# Substitutions in a nanobody against a bacterial FHA domain-containing protein

Target, a bacterial FHA domain-containing protein: MEIIAYVRSVNGVEIEVAAERWAHVVEAHDYMSGNLDMVLETVAEPDFVARGRRGELLAVRLFEKTNISRKHCVVVYREEEKRGFVITAFMTSRADKIRRRGIVWERKN

Starting nanobody, numbered sequentially along its chain: QVQLQESGGGLVQAGGSLRLSCAVSGITVSSAIMYWYRQAPGKQRELVAIIMGKNTQYYADSAKGRFTISRDNTKNTVYLQMDNLKPEDTAVYYCNAQQRRKNYWGQGTQVTVSS

Co-folded model of the target and the binder:
């Protein structure tokens, strides 16, 4: 599987973005086309990280301006022992719902 | 400075074939993620195919088995070969390039498939 990008998470884990996963992201969410760097920034420097239902993590970061509007970017990823991978990504106006999943990391002001 | 110019669209009968071209200047197609999208009147734009990396290709379900994305690095051009065309393939087809947070679109080429 070809890896098109790498980024370190808030836990210091190297997260891979596979070409196949990126294709699925843009297929499901066409507005994500052109926003790979937004995905990488969100994983590296989120506002908060929430726990998913099956062990995945959700990194969430607000972007005041995107190609659609003011939105949070959400990146769903998994961490394994020494590396992880992106599962999917999207934008939302309802980050409050994600926050209720349980915060495992949050940026301090 | 970056320009994408699509060509090769037109009118074709169902079952026919067309080859779309996307000539690119200002960036190198082999270093970008290259997409084909299409948009029919009154519908949302939808992904058709992607070519990225060394030669990794992806196809939406509507395109699998009928369409082929390719590129010619010496001509800096991306192609979409469309075979067994159906009336539901009627749309404006757009080439899109992504490199580092920059997103470039062509003007589109009309494909019309008559029954």
């Amino acid at each position: 599987m070809e890896i098109i990008a790498y980024v370190r998470s808030v836990n210091g884990v190297e997260i891979e973005v596979a070409a196949e996963r990126w294709a699925h992201v843009v297929e499901a969410h066409d507005y994500m086309s052109g926003n790979l760097d937004m995905v990488l920034e969100t994983v590296a420097e989120p506002d908060f990280v929430a726990r998913g239902r099956r062990g995945e993590l959700l990194a969430v970061r607000l972007f005041e301006k995107t190609n659609i509007s003011r939105k949070h970017c959400v990146v769903v990823y998994r961490e394994e022992e020494k590396r992880g991978f992106v599962i999917t990504a999207f934008m939302t106006s309802r980050a409050d719902k994600i926050r209720r999943r349980g915060i495992v990391w949050e940026r301090k002001n | 400075q970056v320009q994408l110019q699509e060509s090769g669209g037109g009118l074709v009968q169902a079952g026919g074939s067309l080859r779309l071209s996307c000539a690119v200047s200002g960036i190198t197609v082999s270093s970008a993620i290259m997409y084909w999208y299409r948009q029919a009147p009154g519908k949302q734009r939808e992904l058709v195919a992607i070519i990225m990396g060394k030669n990794t290709q992806y196809y939406a379900d509507s395109a699998k088995g009928r369409f082929t994305i390719s590129r010619d690095n010496t001509k800096n051009t991306v192609y979409l070969q469309m075979d067994n065309l159906k009336p539901e393939d009627t749309a404006v087809y757009y080439c899109n390039a992504q490199q580092r947070r920059k997103n470039y679109w062509g003007q589109g080429t009309q494909v019309t498939v008559s029954s």

All structures and outcomes here are computational predictions, and none has been tested experimentally.

## CDR2 and CDR3

The first trial combined Q57K in CDR2 with Q98G in CDR3 and was predicted to boost binding greatly. The starting nanobody had no reliable binding mode, whereas the variant settled with G98 grazing target S33 and G34. K57 made no lasting contact. Removing the side chain at 98 may have let CDR3 approach the target, although the substitutions were not tested separately. This variant became the parent sequence.

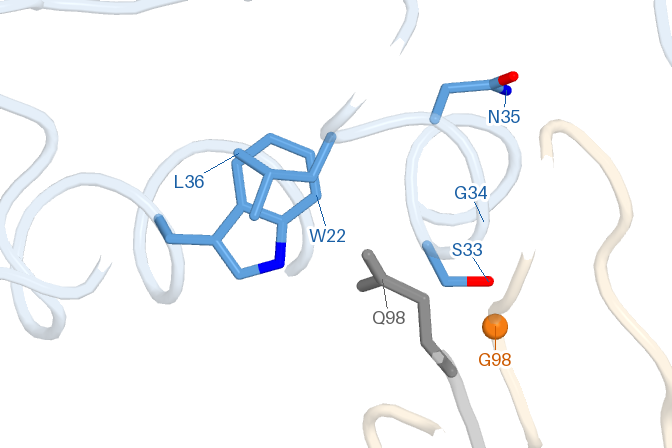
Q98G near target S33 and G34, with the old side chain in gray, the new one in orange and target residues in blue. Only one of the repeated predictions is pictured each time, with dashes for its possible hydrogen bonds; the discussion ignores those that don't recur across predictions.

Trial 2, M52I with N103D, underperformed badly in silico. In CDR2, M52 had packed against target I4 and A19, but isoleucine reached only I4. In CDR3, N103 had hydrogen-bonded to target N67, while aspartate merely brushed the area. Its negative charge may have been unwelcome near target D30. Framework residues also suffered: Y37 lost its hydrogen bond to the target V26 backbone, and W105 left target D30.

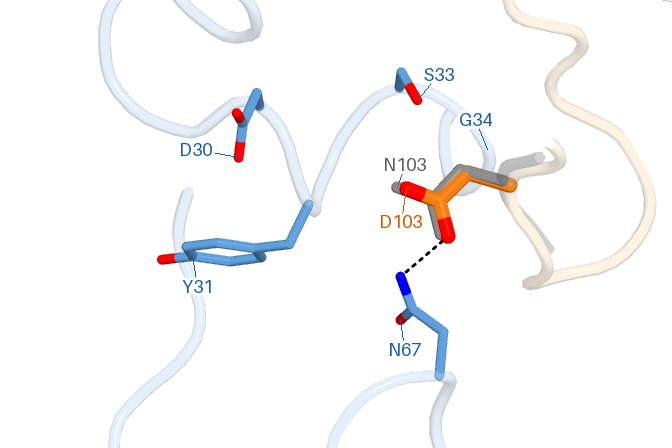
N103D with target D30, S33, G34 and N67.

G98T and R101H, the CDR3 substitutions of trial 3, came out far behind in the prediction. R101 had formed a backbone-to-backbone hydrogen bond with target G34, packed on target M38 and F63, and made a salt bridge with target E41. Histidine, shorter and mostly uncharged, engaged only target D37. T98 packed on target G34, and contacts shifted elsewhere, suggesting that the nanobody had moved.

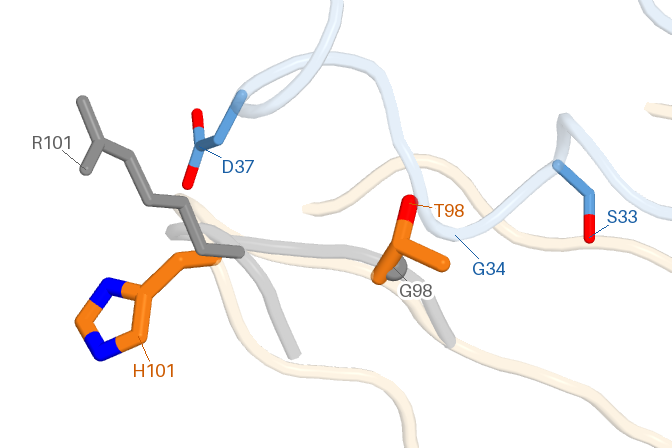
R101H and G98T near target S33, G34 and D37, with the parent laid onto the variant's pose.

## CDR1 and the helical face

In trial 4, Y35W with R101Y was expected to reduce affinity sharply, and no dependable complex emerged. In the parent sequence, CDR1 residue Y35 hydrogen-bonded to target W22 and the target S33 backbone while packing on target V26 and S33. Tryptophan is bulkier and lacks the hydroxyl, and tyrosine at 101 could not replace arginine's charge. Either change could have been responsible.

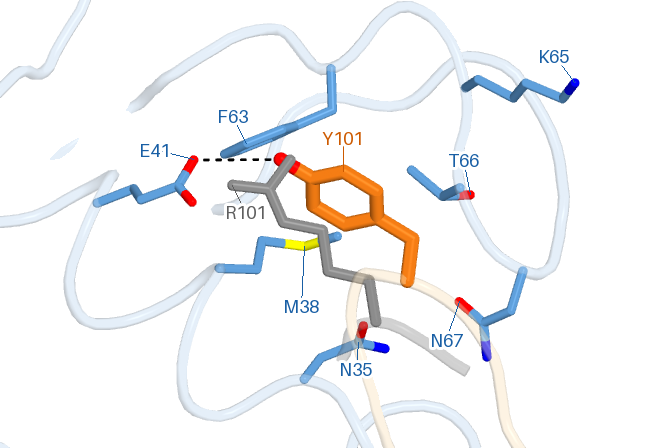
R101Y with target M38, E41 and F63.

Trial 5 paired Y35K with I50M and also fell far behind in the prediction, without a credible binding mode. Lysine put a flexible, charged chain where a ring had rested on target V26. In CDR2, I50 had packed on target A23, a small hydrophobic contact that the more flexible methionine may have held less well.

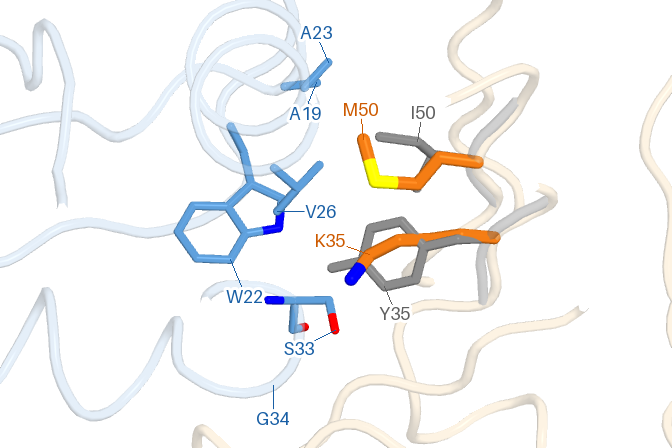
Y35K and I50M near target W22, A23, V26 and S33, with the variant laid onto the parent's pose.

## The flanks of the interface

Y58M and N103I together were predicted to diminish binding in trial 6. Methionine kept the CDR2 tyrosine's packing on target E20 and A23. I103 packed on target Y31, G34 and N67, but its side chain could not hydrogen-bond. As in trial 2, binder Y37 lost its bond to the target V26 backbone and binder W105 left target D30. The repetition suggested that N103 helped seat the neighbouring framework.

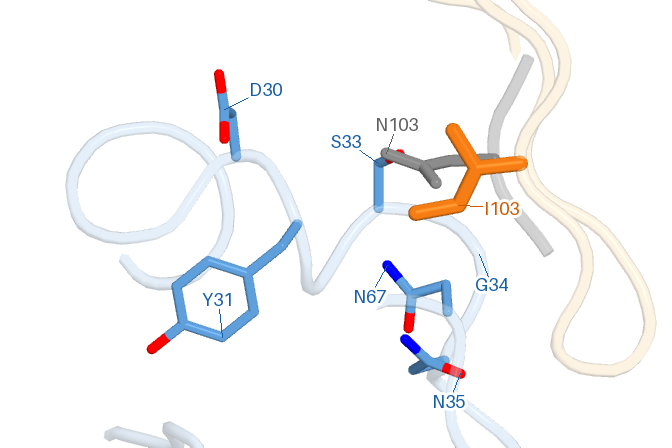
N103I with target Y31, G34 and N67.

Trial 7 introduced G98Q and R100K into CDR3, and the pair underperformed by a wide margin in silico. The restored glutamine packed on target G34, while lysine, like the arginine before it, hardly touched the target. CDR2 gained contacts, but binder Y35 and Y37 lost their hydrogen bonds to the target backbone. As with threonine, a side chain at 98 may have pushed the nanobody out of register.

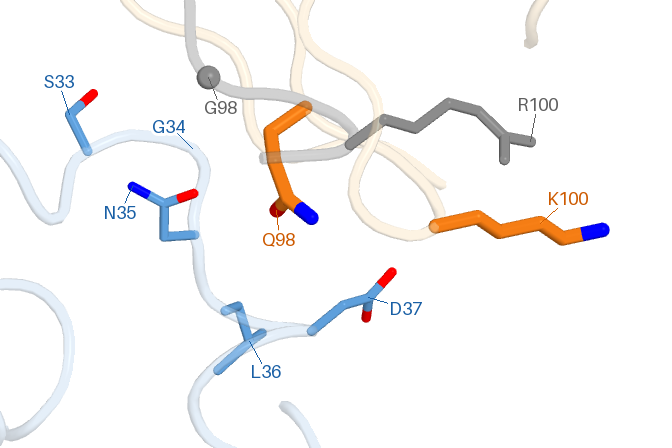
G98Q and R100K with target S33, G34 and D37.

With R100N and R101P, trial 8 was expected to reduce affinity severely. N100 gained packing on target D37, but P101 kept none of arginine's contacts. Proline has neither a charge to pair with target E41 nor a backbone NH to donate. Binder Y35 also moved its backbone hydrogen bond from target S33 to G34, and binder Y58 left target E20.

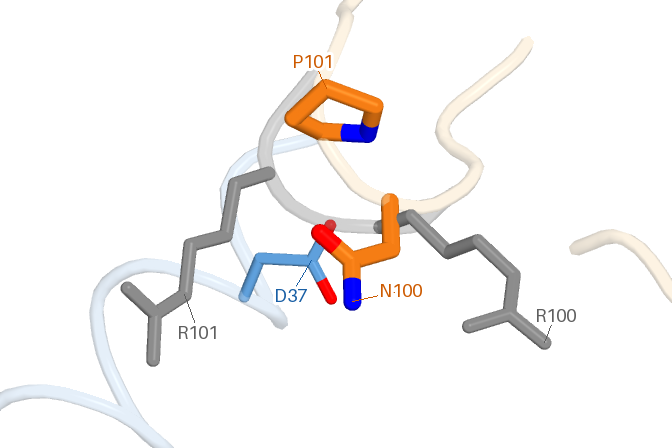
R101P and R100N near target D37, with the parent laid onto the variant's pose.

## Around target W22

The conservative CDR1 pair of trial 9, I33L and Y35F, came out far behind in the prediction and gave no trustworthy complex. Binder I33 had packed on target W22 and L36, and leucine offered the same bulk in a different shape. Phenylalanine preserved the ring of Y35 but removed its hydroxyl, plausibly the costlier change given that group's ability to hydrogen-bond.

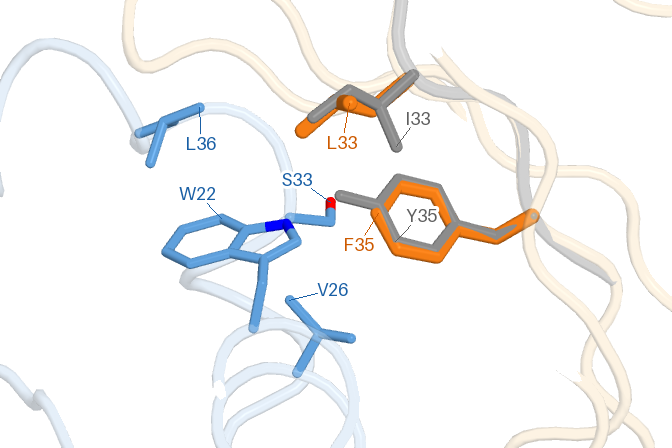
Y35F and I33L near target W22, V26, S33 and L36, with the variant laid onto the parent's pose.

In trial 10, Y35N with Y58M was predicted to diminish binding drastically, again leaving the complex undefined. Asparagine can hydrogen-bond, but it is probably too short to span target W22, V26 and S33. M58 had kept its packing in trial 6, which made position 35 the likelier cause.

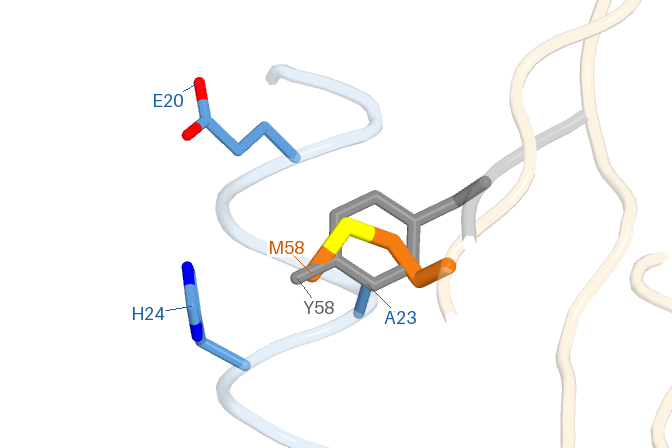
Y58M with target E20, A23 and H24.

Trial 11, Y35W with R100G, underperformed heavily in silico and found no reliable placement. R100 had only skimmed target G34 and D37, so little direct contact was at stake there, though glycine could have loosened CDR3. Tryptophan may simply have been too large for the space that tyrosine filled.

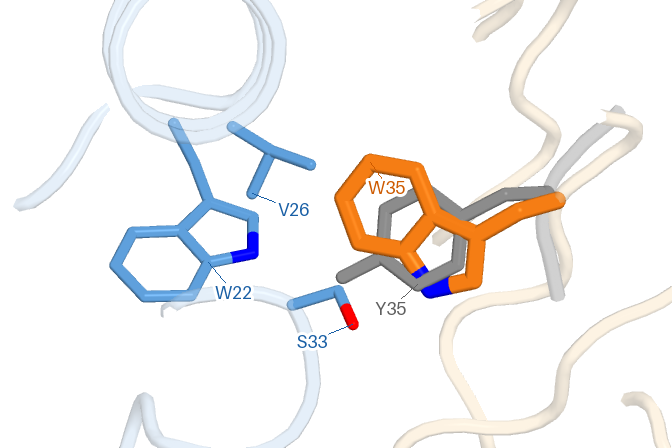
Y35W with target W22, V26 and S33.

Y35F accompanied R100G in trial 12, and affinity was expected to drop steeply. This time the contacts could be examined: F35 barely reached target W22, and G100 had no consistent partner. Binder I33 lost target W22, while binder Y37 and N103 lost their hydrogen bonds to target V26 and N67. A ring without the hydroxyl appeared insufficient to hold the interface together.

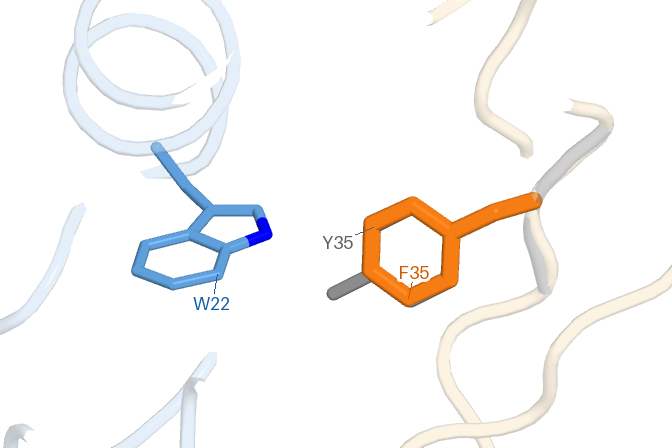
Y35F near target W22, with the parent laid onto the variant's pose.

## Across the three CDRs

T28S and S31K, the CDR1 substitutions of trial 13, left predicted binding about the same. Neither position contacted the target steadily before or after. Binder I33 lost its packing on target W22, apparently at little cost. The parent sequence, still that of trial 1, was kept.

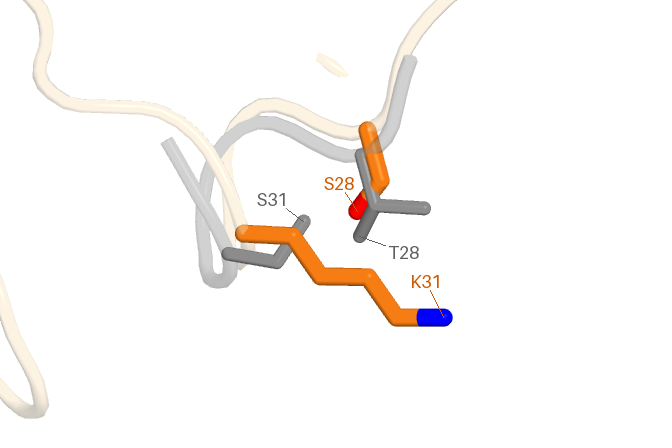
T28S and S31K, with no target residue close enough to be drawn.

Trial 14 combined M52I with K102S in CDR3 and outperformed the parent sequence in silico. I52 again packed on target I4 alone, and S102 lightly touched target G34 and N67, where lysine had grazed only G34. Binder N103 gained a hydrogen bond to the target D30 backbone, perhaps because its smaller neighbour let the loop settle. The gain came even though binder E46 approached the like-charged target E27 and binder I33 lost target W22. It also pointed to N103D as the likelier problem in trial 2. Both substitutions were carried forward.

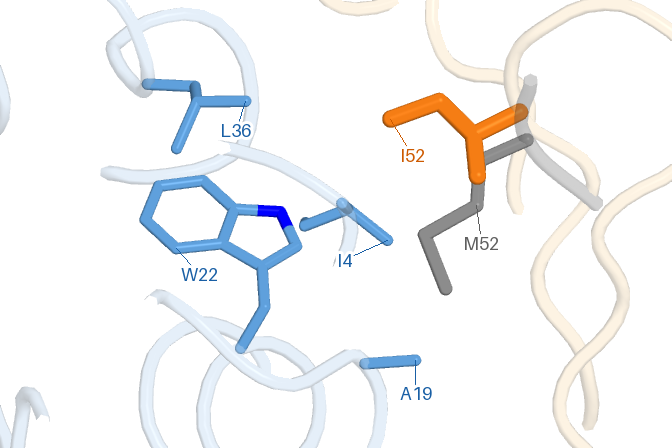
M52I with target I4, A19, W22 and L36.

In trial 15, K54P in CDR2 with R100S in CDR3 was expected to enhance affinity. Position 54 had no steady contact in either form, and serine brushed target G34 just as arginine had. The contacts therefore did not explain the gain, though proline might have stiffened CDR2. This variant became the parent sequence.

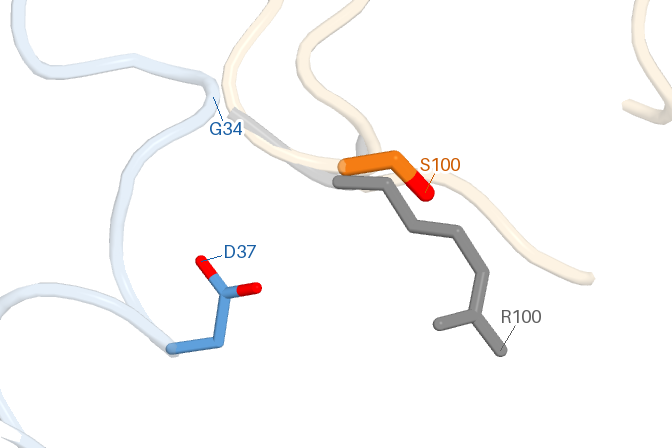
R100S with target G34 and D37.

Trial 16, Y35N with T56I, was predicted to diminish binding greatly. N35 only grazed target V26 and S33 and made none of tyrosine's hydrogen bonds. In CDR2, I56 packed on target E2 and I4 but gave up threonine's hydrogen bond to E2. Binder I33 regained target W22 and the like-charge contact of binder E46 disappeared, yet these changes did not compensate.

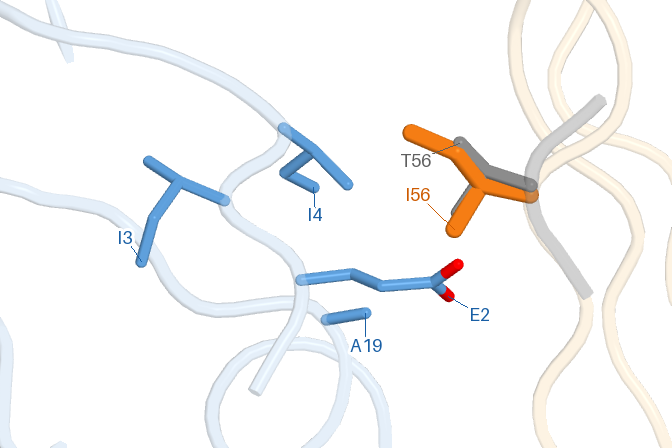
T56I with target E2, I4 and A19.

## The whole interface

The best design came from trial 15 and carried M52I, K54P, Q57K, Q98G, R100S and K102S. It came out far ahead of the starting nanobody in the prediction, with a confidently modelled interface.

Final sequence: QVQLQESGGGLVQAGGSLRLSCAVSGITVSSAIMYWYRQAPGKQRELVAIIIGPNTKYYADSAKGRFTISRDNTKNTVYLQMDNLKPEDTAVYYCNAGQSRSNYWGQGTQVTVSS

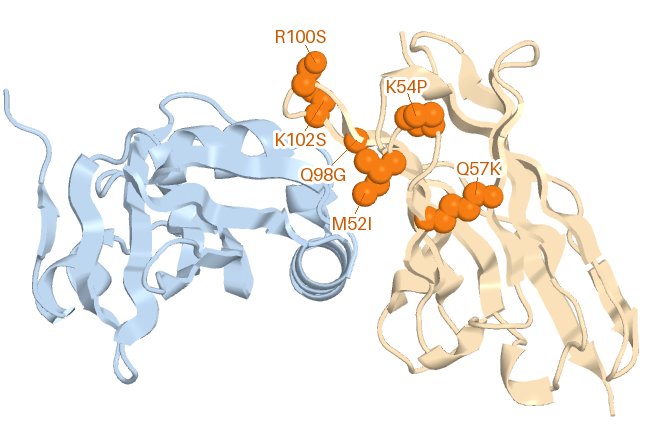
The final complex, with the target in pale blue, the binder in pale orange and the side chains that differ from the start as orange spheres.

The predictions favor tyrosine at binder position 35, combining a ring that packs on target V26 and S33 with hydrogen bonding to target W22 and the S33 backbone. They favor arginine at 101, long enough to lie on target M38 and F63 and charged to pair with target D37 and E41. At 103 they favor a neutral, polar asparagine, bonding to target S33, N67 and the D30 backbone. Every variant that replaced one of these residues did worse, although each also carried a second substitution.

Around them, the modelled interface relies on hydrophobic side chains: binder I33 on target L36, L47 and I50 on target A23, I52 on target I4, and Y58 on target E20 and A23. Binder T56 and N96 hydrogen-bond to target E2 and S33, respectively. The framework takes part too, with Y37 bonding to the target V26 backbone, W105 packing on target D30, and R45 forming a salt bridge with that aspartate.

Where CDR3 passes target G34, the predictions favor small residues: glycine at 98 and serine at 100 and 102. They argue against added bulk at 98, a negative charge at 103, and trading established hydrogen bonds for extra packing.